Scientist: The target is a sensor of ECF-type sigma factor from an unclassified Flavobacterium, possibly one domain of it.
Target sequence: MKQMLTFCILYFCTQIAFAQERGNHDQIHALKITHLSSELNLTAKEAEKFWPLYTTYSEKMHALRNNPTARYIKNTDMETIEKLQEKEASEALRKLINYETEYFSLRTNFLEDVQKVLSAKKIIQLKKAEDDFNRKLLKQYRDKK
Starting binder sequence, our first reference: MDAEELFERFKRLPPKNNYEFQIKTIVYIIYKSDDGEDLSDDFLDELLEFVDSDDLLEVIFGNDPDELEEMFDKAERALQ

Colleague: Every structure and binding outcome we discuss comes from a structure prediction model, not from a measurement.

Scientist: The first candidate changes serine 33 to glutamate. Ser33 sits in a binder loop, where its side chain hydrogen-bonds to the target's Arg142 and its backbone to the target's Lys145. Does binding survive the edit intact?

Colleague: No, it is predicted to weaken, so the reference stays. Glu33 rests against the target's Arg142 and keeps the backbone bond to Lys145. The contacts don't explain the drop: a negative charge beside an arginine should suit, yet no salt bridge is modelled.

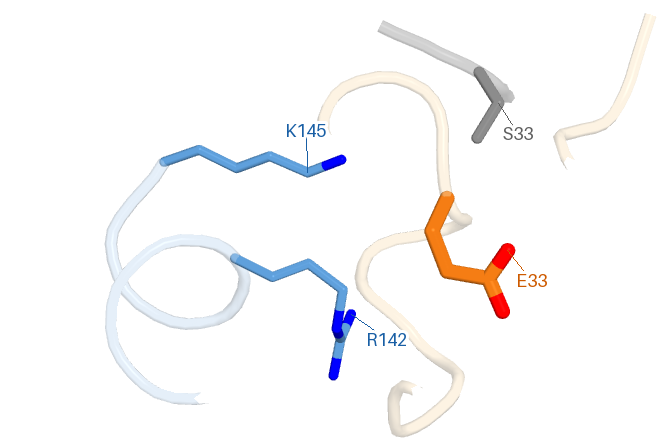
Close-up of serine 33 to glutamate, with the old side chain gray, the new one orange and the target's Arg142 and Lys145 blue. Only one of the repeated predictions is pictured each time, with dashes for its possible hydrogen bonds; a bond that most other predictions lack is treated as absent in the text.

Scientist: Next, leucine 57 to isoleucine. Leu57 is on binder helix 4, against the target's Asn134, Leu137 and Leu138. Would swapping the reference for this variant improve our hit against the target?

Colleague: Yes, a predicted improvement, and Ile57 is carried forward. It still covers the target's Leu137 and Leu138 but leaves Asn134. Elsewhere, the binder's Asp41 gains a salt bridge with the target's Arg135, while Glu20 loses one with Arg71. Isoleucine is as greasy as leucine, which probably explains why the leucine contacts last, but not why the ranking rises.

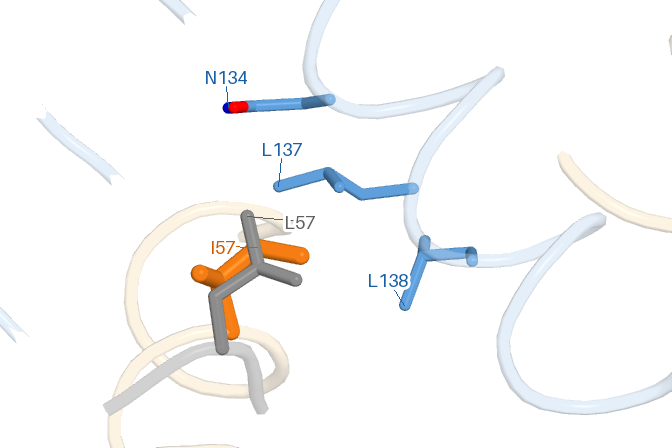
Close-up of leucine 57 to isoleucine, with the target's Asn134, Leu137 and Leu138.

Scientist: Now glutamate 58 to alanine, also on helix 4. Glu58 hydrogen-bonds to the target's His62. Could the edit cost the binder some of its grip on the target?

Colleague: Yes, the grip is predicted to loosen, and the reference stays. Ala58 has no lasting contact with the target. The likely reason is that alanine is short and nonpolar, so it can't replace the polar contact with His62.

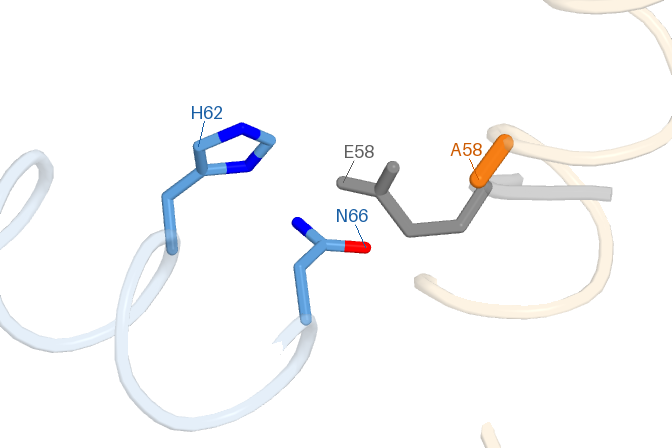
Close-up of glutamate 58 to alanine, with the target's His62 and Asn66.

Scientist: Then phenylalanine 61 to tyrosine, near the end of helix 4. Phe61 lies against the target's Ile28 and Leu137, and its backbone hydrogen-bonds to Asn24. True or false: the edit would cost the binder some of its binding to the target?

Colleague: False; binding is predicted to hold at about the same level, which isn't enough to replace the reference. Tyr61 stays against the target's Ile28 but loses the contacts with Leu137 and Asn24. The aromatic ring is kept, which may be why so little changes.

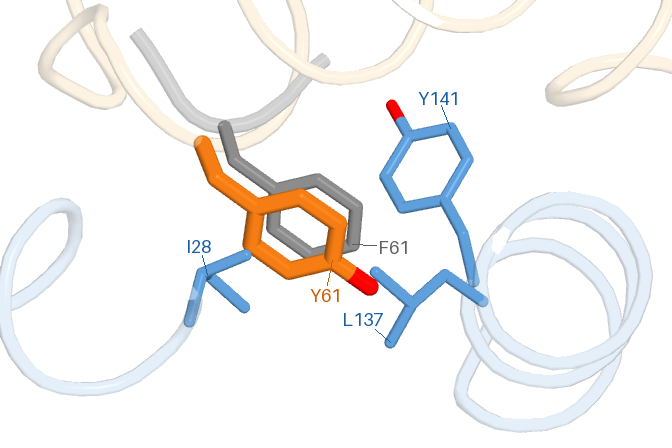
Close-up of phenylalanine 61 to tyrosine, with the target's Ile28, Leu137 and Tyr141.

Scientist: Next is asparagine 18 to glutamine, in the loop before helix 2. Asn18 sits against the target's Asp77. Does binding survive that intact?

Colleague: No, the model expects it to weaken, and Asn18 stays. Gln18 still meets the target's Asp77, but two backbone hydrogen bonds disappear nearby: Tyr19 to the target's Lys74, and Ser33 to Lys145. Glutamine has the same chemistry on a longer side chain, so the extra length is the likelier problem.

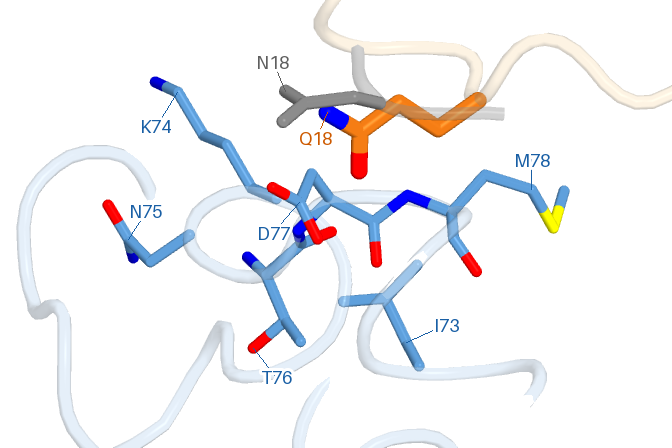
Close-up of asparagine 18 to glutamine, with the target's Ile73, Lys74, Asn75, Thr76, Asp77 and Met78.

Scientist: This candidate has three edits: valine 27 to isoleucine, serine 33 to alanine, and phenylalanine 61 to tyrosine again. Val27, on helix 2, only grazes the target's Tyr141. Ser33 bonds to Arg142 and Lys145 as before, and Phe61 touches Asn24, Ile28 and Leu137. Would swapping the reference for this variant improve our hit?

Colleague: Yes, an improvement by prediction, and all three edits are carried forward. Ile27 now sits firmly against the target's Tyr141. Ala33 gives up the side-chain bond to Arg142 but keeps the backbone bond to Lys145. Tyr61 covers Ile28 and Leu137, and its side chain hydrogen-bonds to Leu137's backbone. The larger Ile27 probably helps fill the space by Tyr141, but the edits came together, and tyrosine 61 alone made little difference.

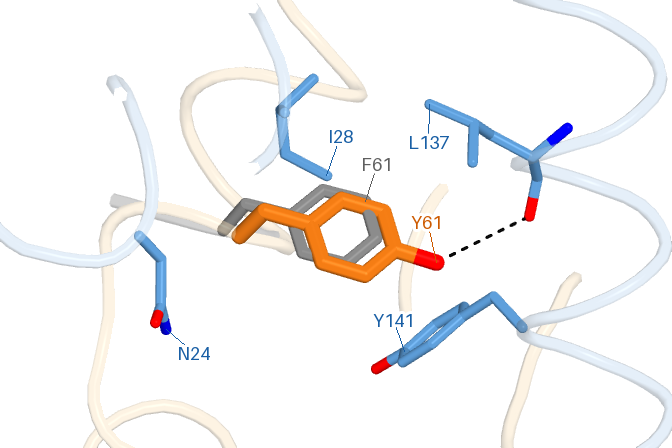
Close-up of phenylalanine 61 to tyrosine in this candidate, with the target's Asn24, Ile28, Leu137 and Tyr141.

Scientist: Now a pair on helix 4: aspartate 54 to glutamate and glutamate 58 to aspartate. Asp54 hydrogen-bonds to the target's Asn134, and Glu58 to His62. Could these edits cost the binder some of its grip?

Colleague: No, the grip is predicted to stay about as before, and neither edit is kept. Glu54 and Asp58 both form salt bridges with the target's Arg65, and Asp58 also hydrogen-bonds to Asn66. But the binder's Asp52 loses its own bridge to Arg65, and Glu54 comes near the target's Glu130, which has the same charge. The gains and losses seem to cancel.

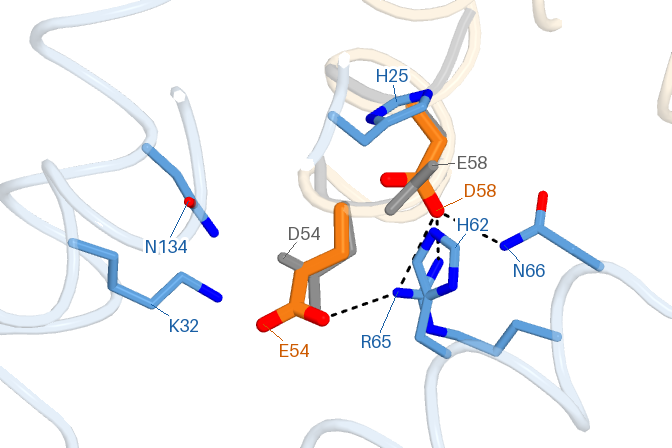
Close-up of aspartate 54 to glutamate and glutamate 58 to aspartate, with the target's His25, Lys32, His62, Arg65, Asn66 and Asn134.

Scientist: Another pair: lysine 32 to glutamate on helix 2, and aspartate 54 to histidine. The binder's Lys32 barely reaches the target's Lys145, and Asp54 hydrogen-bonds to Asn134. True or false: these edits would cost the binder some of its binding?

Colleague: True, and the predicted loss is large. The reference stays. The model doesn't place this variant reliably enough for its new contacts to be read. Losing the negative charge at 54, near the target's Arg65, may hurt, but nothing here separates the two edits.

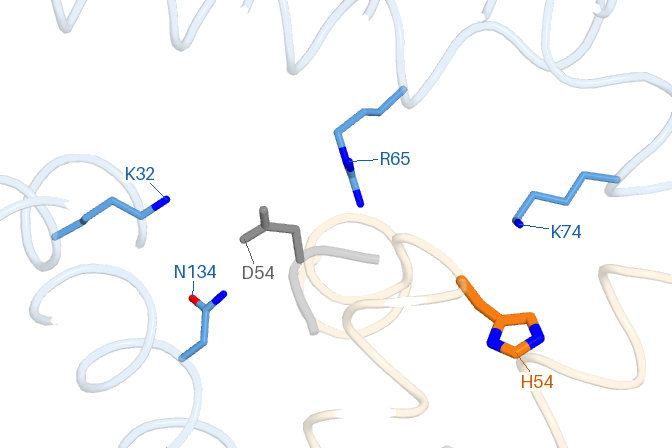
Close-up of aspartate 54 to histidine, laid onto the earlier design's pose, with the target's Lys32, Arg65, Lys74 and Asn134.

Scientist: Next, aspartate 35 to serine, in the loop after helix 2. Asp35 forms a salt bridge with the target's Arg142. Does binding survive the edit intact?

Colleague: Yes, intact by prediction, though with no gain, so Asp35 stays. Ser35 only brushes the target's Arg142 and Asp143. Serine has no charge to replace the salt bridge, but the backbones of Ala33 and Asp34 now bond to Arg142, which may make up for it.

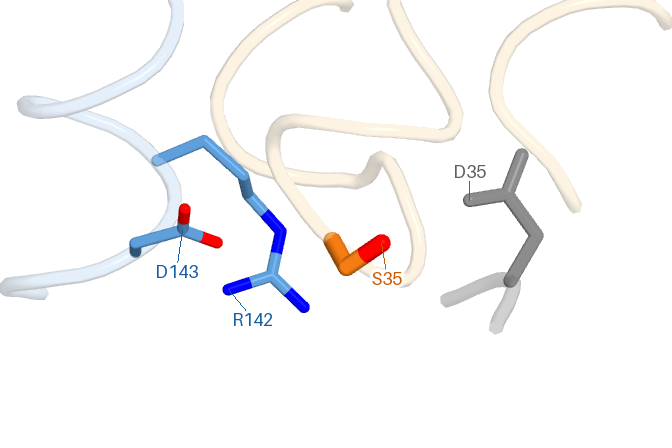
Close-up of aspartate 35 to serine, with the target's Arg142 and Asp143.

Scientist: Then aspartate 45 to proline, on helix 3. Asp45 forms a salt bridge with the target's Arg135. Would swapping the reference for this variant improve our hit?

Colleague: No, a predicted setback, and Asp45 stays. Pro45 makes no steady contact with the target, and the binder's Asp35 also loses its bridge to Arg142. Proline has no charge to offer Arg135, which probably accounts for part of the drop.

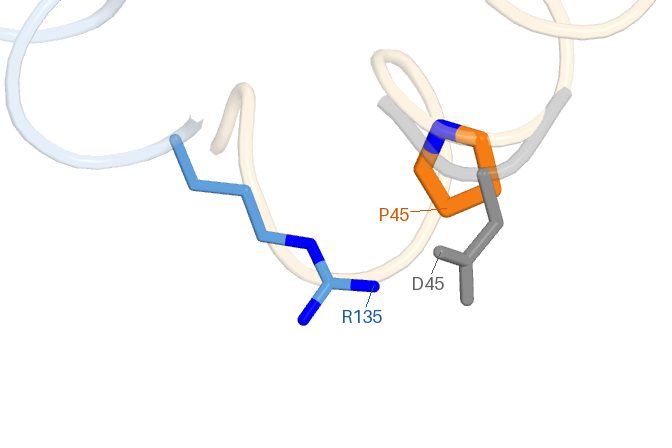
Close-up of aspartate 45 to proline, with the target's Arg135.

Scientist: Three edits now: asparagine 17 to valine, isoleucine 30 to aspartate, and serine 53 to threonine. Asn17, in a loop, has no steady contact. Ile30, on helix 2, bonds to the target's Arg142 through its backbone. Ser53, at the start of helix 4, hydrogen-bonds to Asn134 and rests on it. Could this cost the binder some of its grip?

Colleague: Yes, the grip is predicted to loosen a great deal, and none of the three is kept. The whole pose shifts. Val17 barely touches the target's Asp77, Asp30 forms a salt bridge with Arg142, and Thr53 bonds to the target's Lys32 and Asn134 and meets Phe133. The new contacts look favorable on their own, so they don't explain the loss, and no single edit can be blamed.

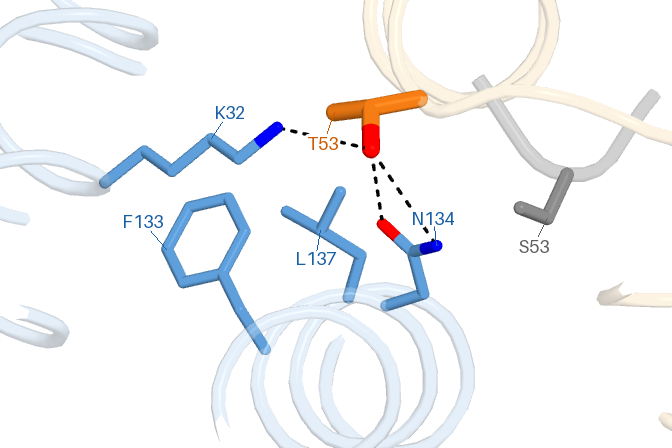
Close-up of serine 53 to threonine, with the target's Lys32, Phe133, Asn134 and Leu137.

Scientist: Next, tyrosine 61 back to phenylalanine. Tyr61 covers the target's Ile28 and Leu137, and its side chain bonds to Leu137's backbone. True or false: the edit would cost the binder some of its binding?

Colleague: True, some binding is lost in the prediction, and Tyr61 stays. Phe61 still covers Ile28 and Leu137 but has no hydroxyl for that hydrogen bond, the likeliest reason for the drop. Since the same swap made little difference in the earlier reference, the hydroxyl's value seems to depend on its surroundings.

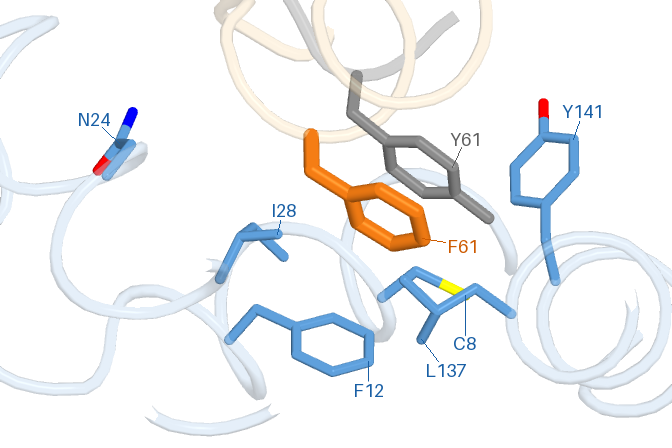
Close-up of tyrosine 61 to phenylalanine, with the target's Cys8, Phe12, Asn24, Ile28, Leu137 and Tyr141.

Scientist: Now leucine 56 to valine, with glutamate 58 to aspartate again, both on helix 4. Leu56 rests on the target's Leu138, and Glu58 hydrogen-bonds to His62. Does binding survive the pair intact?

Colleague: Yes, and it is predicted to improve, so both edits are carried forward. Val56 barely touches the target's Leu138, but the binder's Ile30 and Leu48 now rest there. Asp58 forms a salt bridge with Arg65 and a hydrogen bond to Asn66, while Asp52 loses its bridge to Arg65. The smaller valine may make room for those neighbors, though the two edits can't be separated.

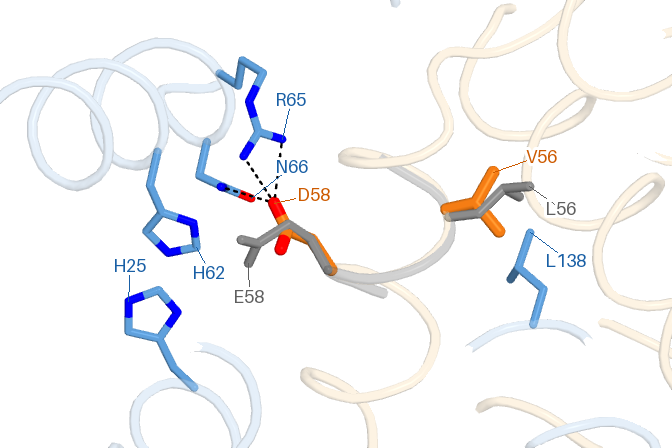
Close-up of leucine 56 to valine and glutamate 58 to aspartate, with the target's His25, His62, Arg65, Asn66 and Leu138.

Scientist: A pair across two helices: aspartate 41 to glutamate on helix 3, and valine 56 to isoleucine. Asp41 forms a salt bridge with the target's Lys139 and touches Arg135. Val56 grazes Leu138. Would swapping the reference for this variant improve our hit?

Colleague: No, a setback by prediction, and the reference stays. Glu41 bridges both Arg135 and Lys139, and Ile56 settles on Leu138, but the binder's Leu48 loses its place there. The bulkier Ile56 may be crowding it out, though either edit could be responsible.

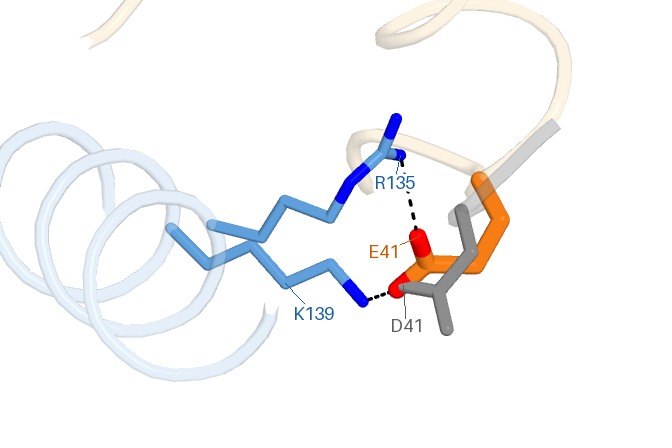
Close-up of aspartate 41 to glutamate, with the target's Arg135 and Lys139.

Scientist: Three more together: glutamate 20 to serine on helix 2, aspartate 45 to tyrosine on helix 3, and aspartate 58 to leucine on helix 4. Glu20 barely touches the target's Asn75, Asp45 bridges to Arg135, and Asp58 bridges to Arg65 and bonds to Asn66. Could this cost the binder some of its grip?

Colleague: Yes, the grip is predicted to loosen severely, and none is kept. Ser20 rests on Asn75, Tyr45 hydrogen-bonds to Arg135, and Leu58 lies against Arg65 and Asn66. Contact survives at all three positions, but two negative charges facing arginines are gone, which probably matters. The edits' shares can't be divided.

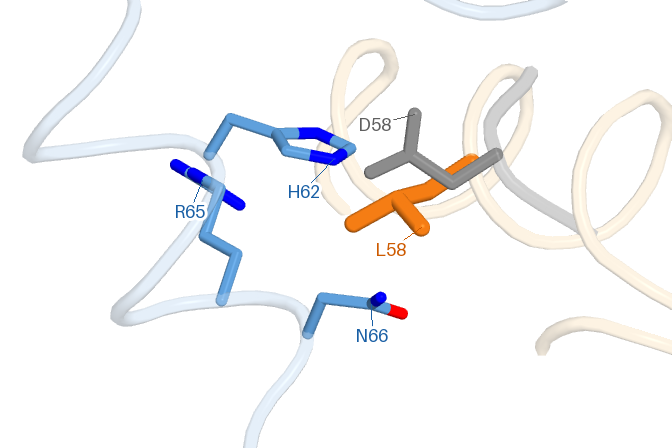
Close-up of aspartate 58 to leucine, with the target's His62, Arg65 and Asn66.

Scientist: And tyrosine 31 to valine on helix 2, with tyrosine 61 to serine on helix 4. Tyr31 lies against the target's Tyr141 and Lys145, and its backbone bonds to Lys145. Tyr61 touches Ile28, and its backbone bonds to Asn24. True or false: the edits would cost the binder some of its binding?

Colleague: True, and the predicted loss is large, so both tyrosines stay. Val31 keeps only Tyr141, and Ser61 barely touches Ile28. Ile27 also loses its contact with Tyr141. Two aromatic side chains give way to much smaller ones, which likely uncovers greasy surface, though the pair can't be split.

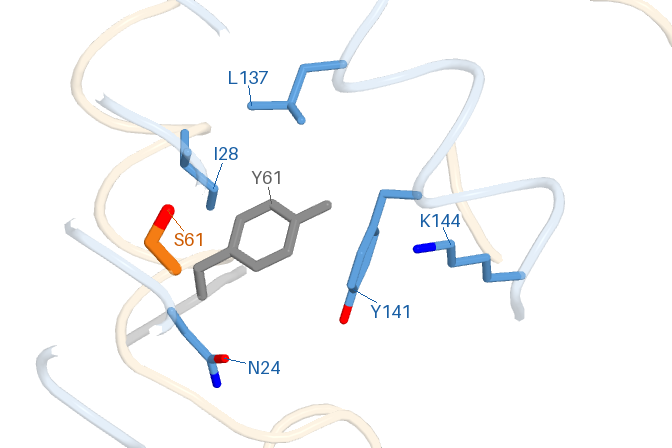
Close-up of tyrosine 61 to serine, with the target's Asn24, Ile28, Leu137, Tyr141 and Lys144.

Scientist: So which design ends up best, and what separates it from the start?

Colleague: The reference holding Ile27, Ala33, Val56, Ile57, Asp58 and Tyr61. It is predicted to bind far better than the starting design.
Final binder sequence: MDAEELFERFKRLPPKNNYEFQIKTIIYIIYKADDGEDLSDDFLDELLEFVDSDDVIDVIYGNDPDELEEMFDKAERALQ

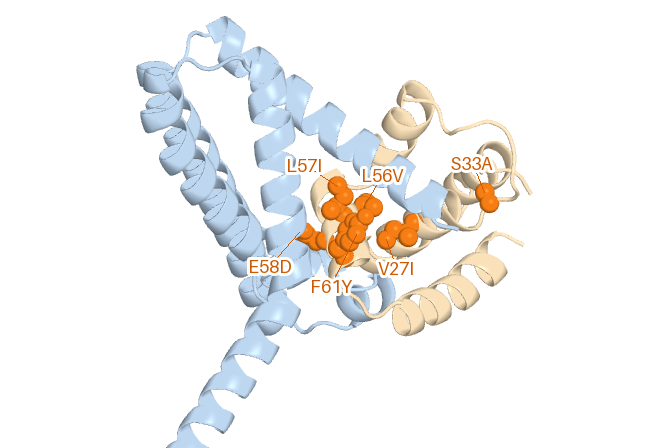
The whole final complex, with the target pale blue, the binder pale orange and the side chains that differ from the start as orange spheres.

Scientist: What does this target want from a binder?

Colleague: The predictions favor two kinds of side chain. Greasy and aromatic ones suit the patch formed by the target's Ile28, Leu137, Leu138 and Tyr141: Ile27, Ile30, Tyr31, Leu48, Ile57, Ile60 and Tyr61 in the binder. Shape matters there. Isoleucine beats leucine at 57, and valine at 56 appears in the best design while barely touching the target itself.

Acids suit the basic stretch around it. Asp55 and Asp58 face the target's Arg65, Asp45 faces Arg135, and Asp41 faces Lys139. Asp58 did well only alongside valine 56, and was neutral alongside glutamate 54. Not every charge counts equally: Asp35 can become serine at little predicted cost. At the edge, Asn18 is favored over the longer glutamine beside Asn75 to Asp77.

What to avoid, by the same predictions, is alanine at 58, proline at 45 and glutamate at 33, even though 33 lies near basic residues. Replacing the tyrosines at 31 and 61 together with small side chains also looks costly. The other large losses came from combined edits, so they are warnings about the combinations, not verdicts on each residue.